# Mutating a minibinder against dihydrofolate reductase

The target is dihydrofolate reductase from Actinomycetes.

Target sequence: MTGPVTLSLVVAVADDGVIGDRNGLPWHISEDLRRFRELTTGHVVVAGRLTHESVTARLGRPLPGRHTVVVSGSTPPDGPQVWTPGAATVVPDLDAALGLAGRLAADAPHPDVVVMGGAQIYRQALPQVATVHLTRVHLTPGGDTRMPEGWLDGFTVADSRDLTTASGTGVTFETLTRG

Starting binder: DEERERRKKRAEALKKMLVELKVQIPLAKEELKKAKKAGDKLGIFWAKIALEDAKDMYENAKKEYKEIKKILAQ

Every structure and binding effect described here is computed rather than measured.

## Design 1: Ile49→Thr + Glu52→Tyr

Could these mutations boost the binder's affinity?

Prediction: Yes, they likely do. On the binder's second helix, Thr49 keeps isoleucine's contacts with the target's Phe36 and Arg37, trading Leu33 for Leu63. Tyr52 stays against Arg37 and adds Leu33, a greasy neighbor that plausibly suits a ring better than a charge. Both mutations carry forward in the running best.

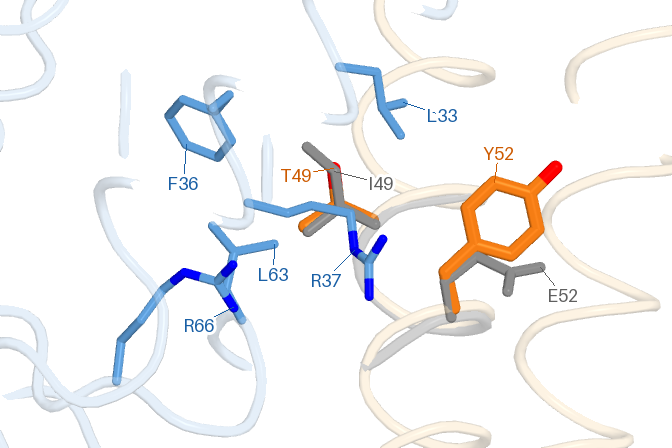
Ile49→Thr and Glu52→Tyr near the target's Leu33, Phe36, Arg37 and Leu63, with old side chains gray, new ones orange and target residues blue. Dashes in these pictures mark polar contacts in a single prediction; the text follows the consensus of the predictions, so the two can differ.

## Design 2: Glu20→Asp + Gln24→Met + Ala28→Tyr + Lys70→Arg

Do these mutations tend to improve or spoil binding?

Prediction: They tend to improve it. Three first-helix positions that had little or no contact now engage the target: Asp20 forms a salt bridge with its Arg61, Met24 lies against that arginine, and Tyr28 rests on its Leu59. Position 70 remains out of contact. The broader footprint may explain the gain, and all four join the running best.

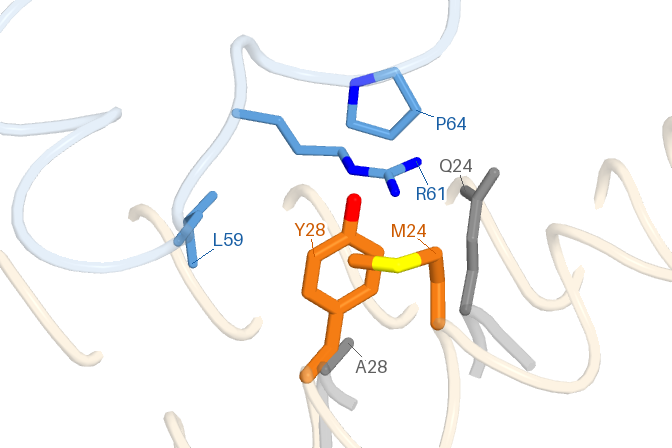
Ala28→Tyr and Gln24→Met beside the target's Leu59, Arg61 and Pro64.

## Design 3: Tyr28→Val + Lys41→Gln + Thr49→Phe + Tyr52→Trp

My budget covers only variants that improve binding. Does this one qualify?

Prediction: It doesn't; binding falls sharply. The binder docks differently, with Val28 and Gln41 out of contact. Phe49 and Trp52 leave the target's Arg37 for its Arg58, perhaps because the larger rings don't fit the original site.

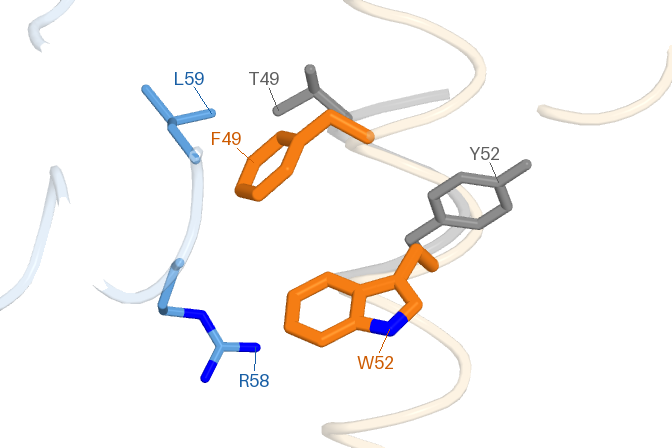
Thr49→Phe and Tyr52→Trp near the target's Arg58 and Leu59, with the old binder overlaid on the new pose.

## Design 4: Glu31→Asp + Trp46→Leu

Is this pair an upgrade?

Prediction: No, more of a sidegrade. Leu46 keeps the target's Val55 and Leu63 but loses tryptophan's contacts with Phe36 and Met116 and its hydrogen bond to Ser54. The binder's residue 31 shifts from the target's Arg58 to Leu59. The contacts don't explain why so little is lost overall.

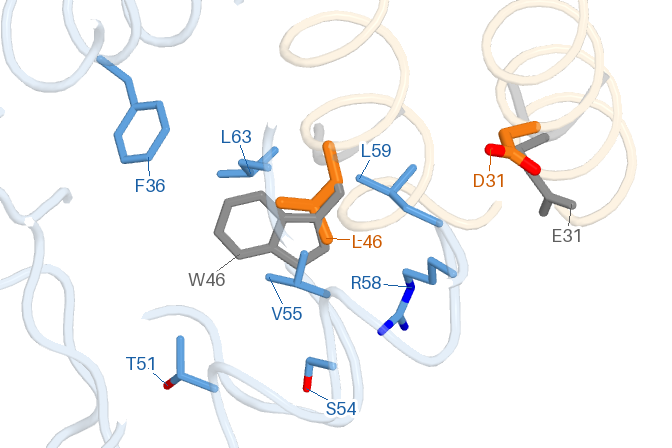
Trp46→Leu and Glu31→Asp among the target's Phe36, Ser54, Val55, Arg58, Leu59 and Leu63.

## Design 5: Lys41→Asn + Trp46→Leu

Does this variant hold the target more tightly?

Prediction: Seemingly not; its grip stays similar. Asn41 still lies along the target's Leu25 and Trp27, adds His28, and hydrogen-bonds to the backbone of Leu25 instead of Pro26. Leu46 retains only the target's Val55, again suggesting that a smaller hydrophobic residue can serve.

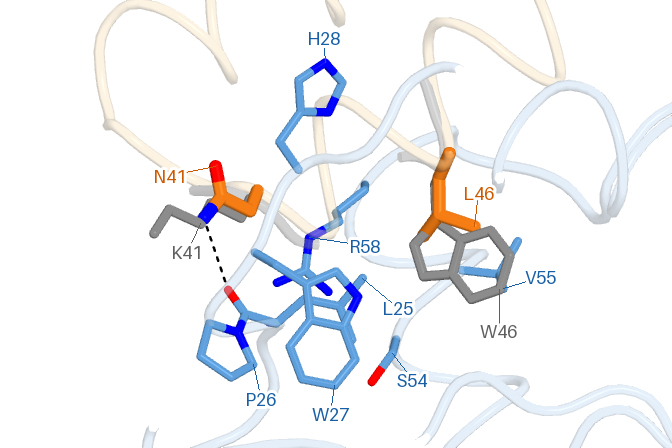
Trp46→Leu and Lys41→Asn near the target's Leu25, Pro26, Trp27 and Val55.

## Design 6: Asp20→Gly + Phe45→Leu + Ala47→Ile + Ala50→Thr

Could this combination strengthen binding?

Prediction: No, it likely weakens it greatly. In an altered pose, Gly20 offers no salt bridge, and Leu45 meets the target's His28 instead of the hydrophobic Leu25, Leu33 and Phe36. Ile47 and Thr50 reach the target's Leu59, apparently without compensating.

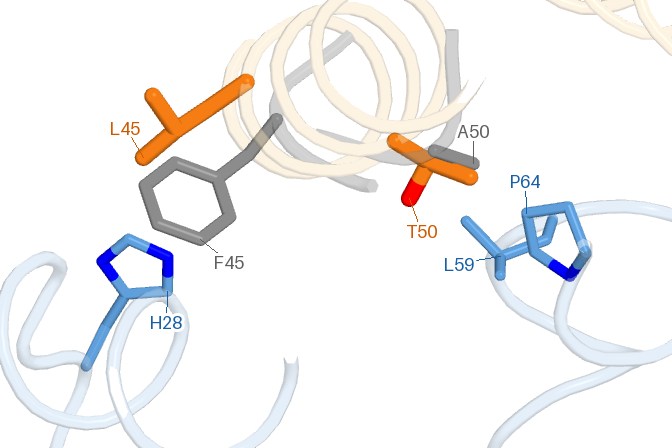
Phe45→Leu and Ala50→Thr near the target's His28, Leu59 and Pro64, with the old binder superposed on the new pose.

## Design 7: Tyr28→Met + Ile44→Asn + Trp46→His + Thr49→Asp

Are these changes likely to help or hurt?

Prediction: They tend to hurt. The binder repositions: His46 moves to the target's Arg37, Asp49 pairs with its Arg58, and Met28 and Asn44 make little or no contact. More polar side chains at 46 and 49 probably suit the target's patch around Phe36 and Leu63 poorly.

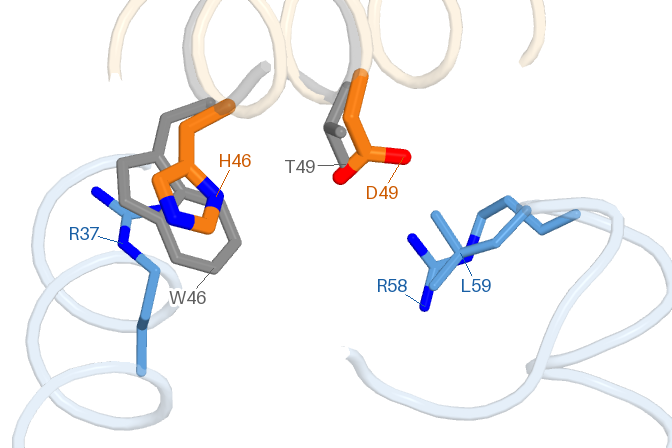
Trp46→His and Thr49→Asp near the target's Arg37, Arg58 and Leu59, with the old binder laid over the new pose.

## Design 8: Tyr28→Asn + Glu31→Gln + Ile44→Val + Asp56→Gly

If I can pay only for stronger binders, does this make the cut?

Prediction: It doesn't; binding drops steeply. The pose changes and none of the new residues holds a contact. The binder loses Tyr28 on the target's Leu59, Glu31 on its Arg58 and Asp56's salt bridge to its Arg37. Glycine may also loosen the second helix.

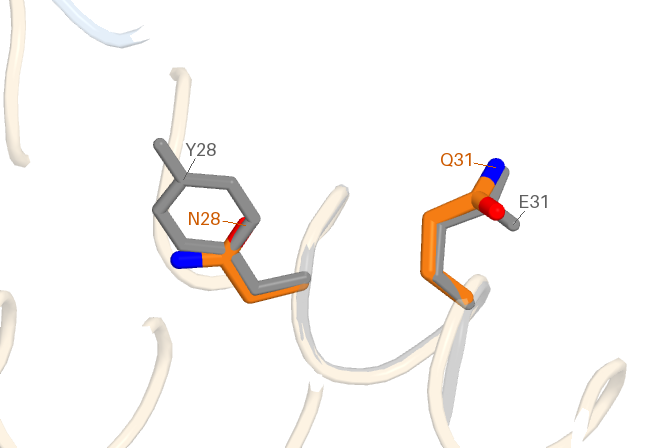
Tyr28→Asn and Glu31→Gln, with the old binder overlaid on the new pose and no target residue close enough to draw.

## Design 9: Asp20→Val + Asp40→Ala + Ala50→Asp + Tyr52→Leu

Do these four make an upgrade?

Prediction: No, a major downgrade. Salt bridges to the target's Arg61 and Arg58 disappear, from positions 20 and 40 respectively. In the new pose, Val20 meets the target's Gly65 and Pro85, Leu52 loses contact, and Asp50 pairs with the target's Arg37. A charge may be unwelcome where alanine sat against the target's Pro64.

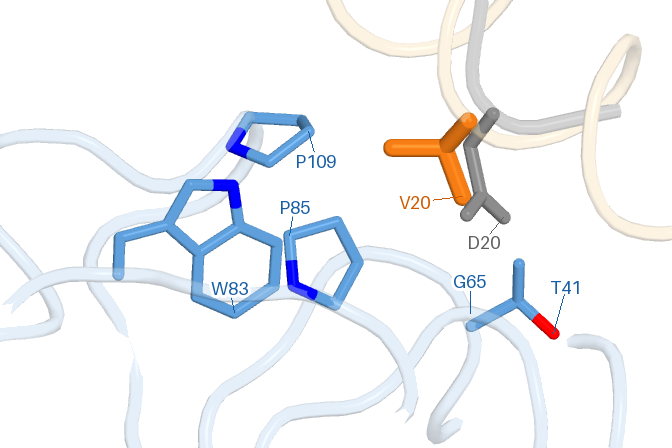
Asp20→Val near the target's Gly65 and Pro85, with the old binder superposed on the new pose.

## Design 10: Lys41→Met + Tyr52→Glu

Does this pair tighten the binder's hold?

Prediction: Seemingly not; the hold is comparable. Met41 covers the target's Leu25, Trp27 and His28 without lysine's hydrogen bond. Glu52 gives up the target's Leu33 but stays on Arg37 with a backbone hydrogen bond, so the tyrosine ring looks dispensable here.

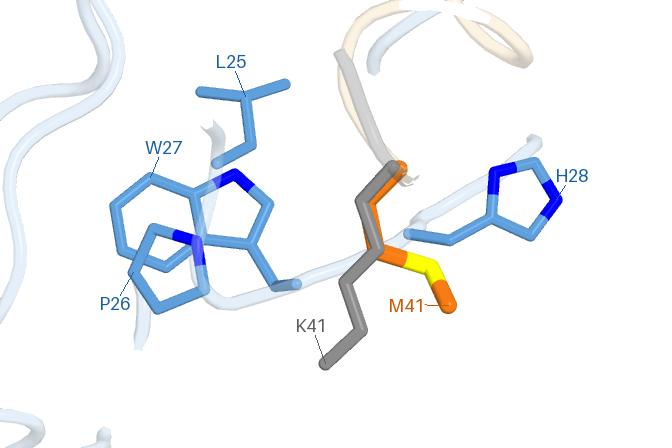
Lys41→Met beside the target's Leu25, Pro26, Trp27 and His28.

## Design 11: Glu31→Asp + Lys48→Ala

Could these shorter side chains raise affinity?

Prediction: No, binding likely stays level. Ala48 loses lysine's hydrogen bond to the target's His28 and only grazes Leu33. Asp31 again moves to the target's Leu59, and Asp20's salt bridge lapses. Neither polar link appears essential.

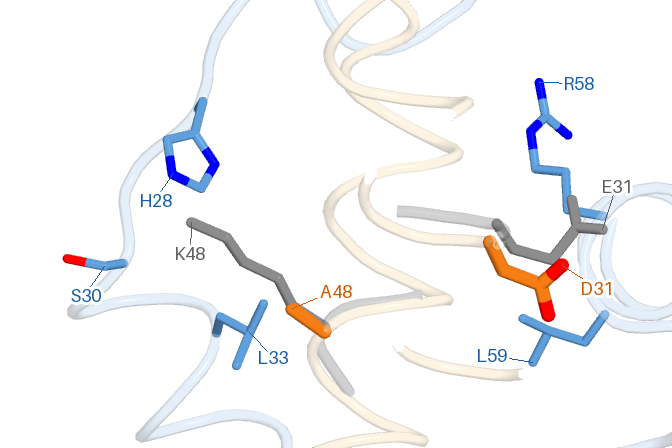
Lys48→Ala and Glu31→Asp near the target's His28, Leu33, Arg58 and Leu59.

## Design 12: Asp1→Met + Asp20→Glu + Lys41→Asn + Ile71→Lys

Does this set improve binding or spoil it?

Prediction: It seems to do neither. Positions 1 and 71 remain off the interface. Glu20 drops the salt bridge to the target's Arg61, while Asn41 stands in for lysine along the target's Leu25–Trp27 loop.

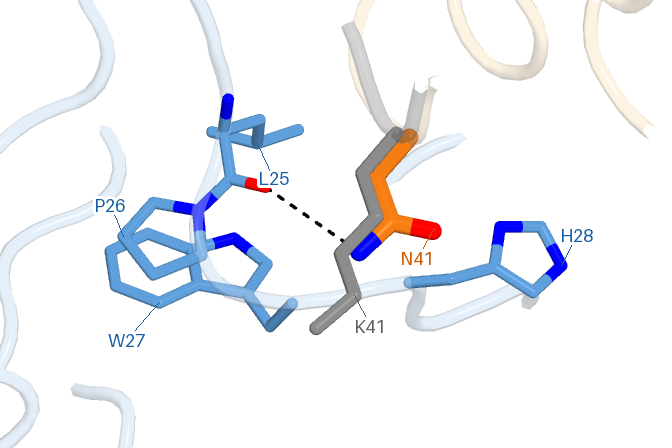
Lys41→Asn against the target's Leu25, Pro26, Trp27 and His28.

## Design 13: Phe45→Glu + Tyr52→Phe + Asp53→Gln + Met57→Gln

Would this variant earn a place in a budget reserved for improvements?

Prediction: It wouldn't; binding is flat. The binder nevertheless sits differently. Phe45's hydrophobic contacts and Asp53's salt bridges to the target's Arg37 and Arg66 vanish. Instead, Glu45 pairs with the target's Arg61, Phe52 leans on its Arg58, and Gln57 hydrogen-bonds to its His28. These contacts may offset the losses, but they say little about the original pose.

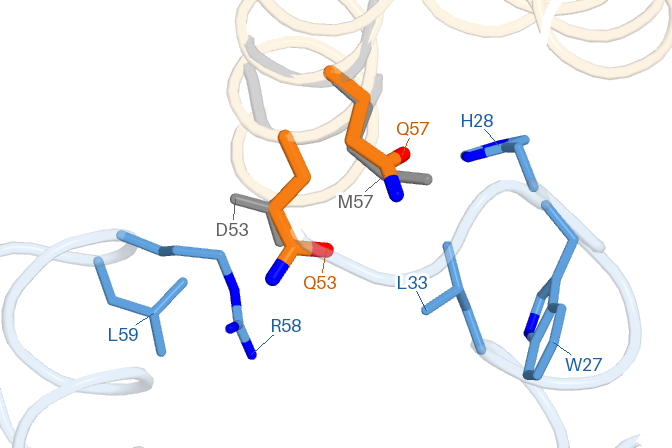
Asp53→Gln and Met57→Gln near the target's His28, Leu33, Arg58 and Leu59, with the old binder overlaid on the new pose.

## Design 14: Tyr28→Trp + Lys41→Ala + Ile44→Pro + Lys48→Arg

Is this combination a step up?

Prediction: No, a step down. Trp28 gains contacts with the target's Arg61 and Pro64 and a hydrogen bond to Leu59's backbone. But Ala41 is nearly detached, and Arg48 loses the target's His28. Pro44 touches that histidine, yet may strain the binder's second helix.

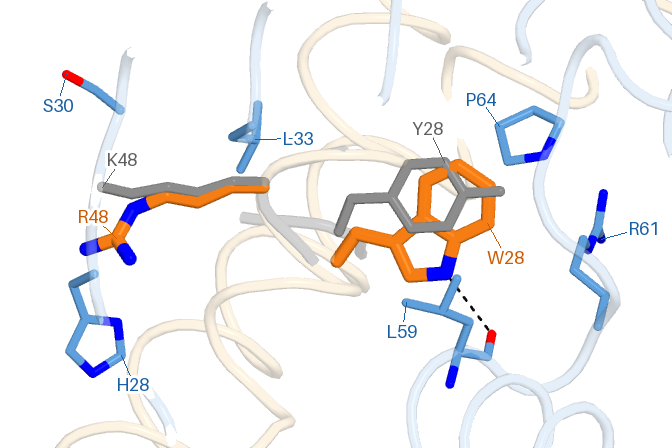
Tyr28→Trp and Lys48→Arg near the target's His28, Leu33, Leu59, Arg61 and Pro64.

## Design 15: Tyr28→Phe + Phe45→Asn

Does this variant cling more firmly?

Prediction: Seemingly not; its grip loosens. The pose shifts, carrying Phe28 from the target's Leu59 to its His28. Asn45 makes no lasting contact, and losing a ring against the target's Leu25, Leu33 and Phe36, with nothing in return, is a plausible cause.

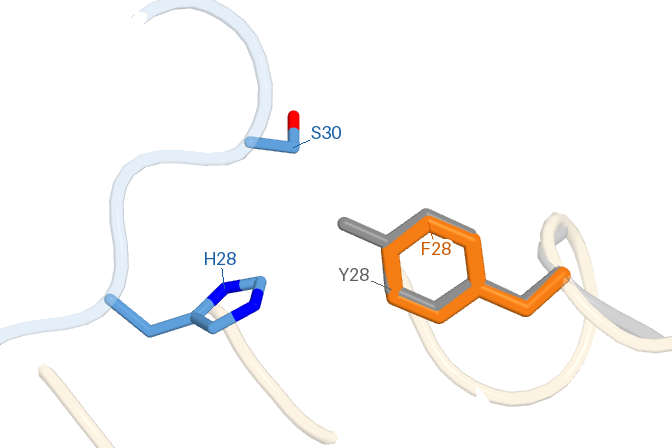
Tyr28→Phe near the target's His28 and Ser30, with the old binder laid over the new pose.

## Design 16: Lys16→Val + Lys41→Asn

Could these two mutations enhance binding?

Prediction: No, it likely holds steady. Position 16 stays clear of the target. Asn41 preserves the contacts with the target's Leu25 and Trp27 and again exchanges one backbone hydrogen bond for another.

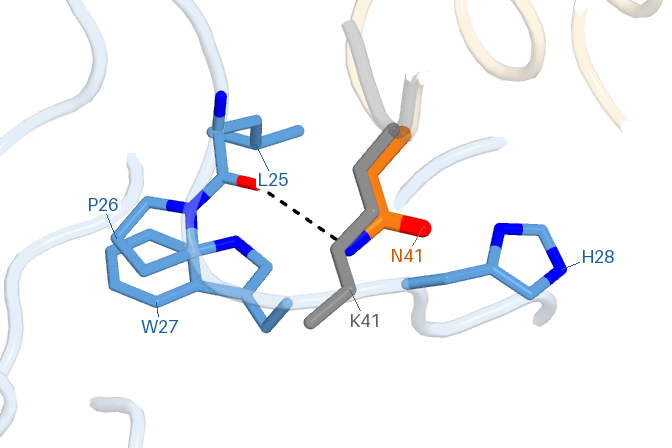
Lys41→Asn alongside the target's Leu25, Pro26, Trp27 and His28.

## What this target wants from a binder

Design 2 is the best overall, with a confidently modelled interface and stronger predicted binding than the start.

Final binder: DEERERRKKRAEALKKMLVDLKVMIPLYKEELKKAKKAGDKLGIFWAKTALYDAKDMYENAKKEYKEIKRILAQ

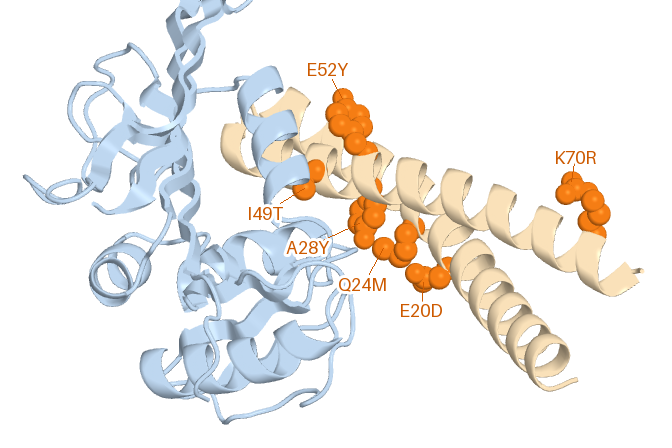
The final complex, with the target pale blue, the binder pale orange and side chains that differ from the start as orange spheres.

The predictions favor a largely hydrophobic center on the binder's second helix, facing the target's Leu25, Leu33, Phe36, Val55 and Leu63. That means phenylalanine at 45, tryptophan or leucine at 46, and compact residues such as Thr49 and Ala50. On the first helix, they favor Met24 and Tyr28 against the target's Arg61 and Leu59.

Around this center, acidic residues meet the target's arginines: Asp40 pairs with Arg58, Asp53 with Arg37 and Arg66, and Asp56 with Arg37. Asp20's bridge to Arg61 appears optional. Binder position 41 accepts lysine, asparagine or methionine, while 48 tolerates alanine and 52 glutamate.

The predictions argue against bulk or charge at 49 and 50, proline or glycine within the helices, and removing several acids together. Every replacement of Tyr28 also accompanies weaker predicted binding, and every replacement of Phe45 a different pose. Since mutations always come in groups, these preferences remain inferences.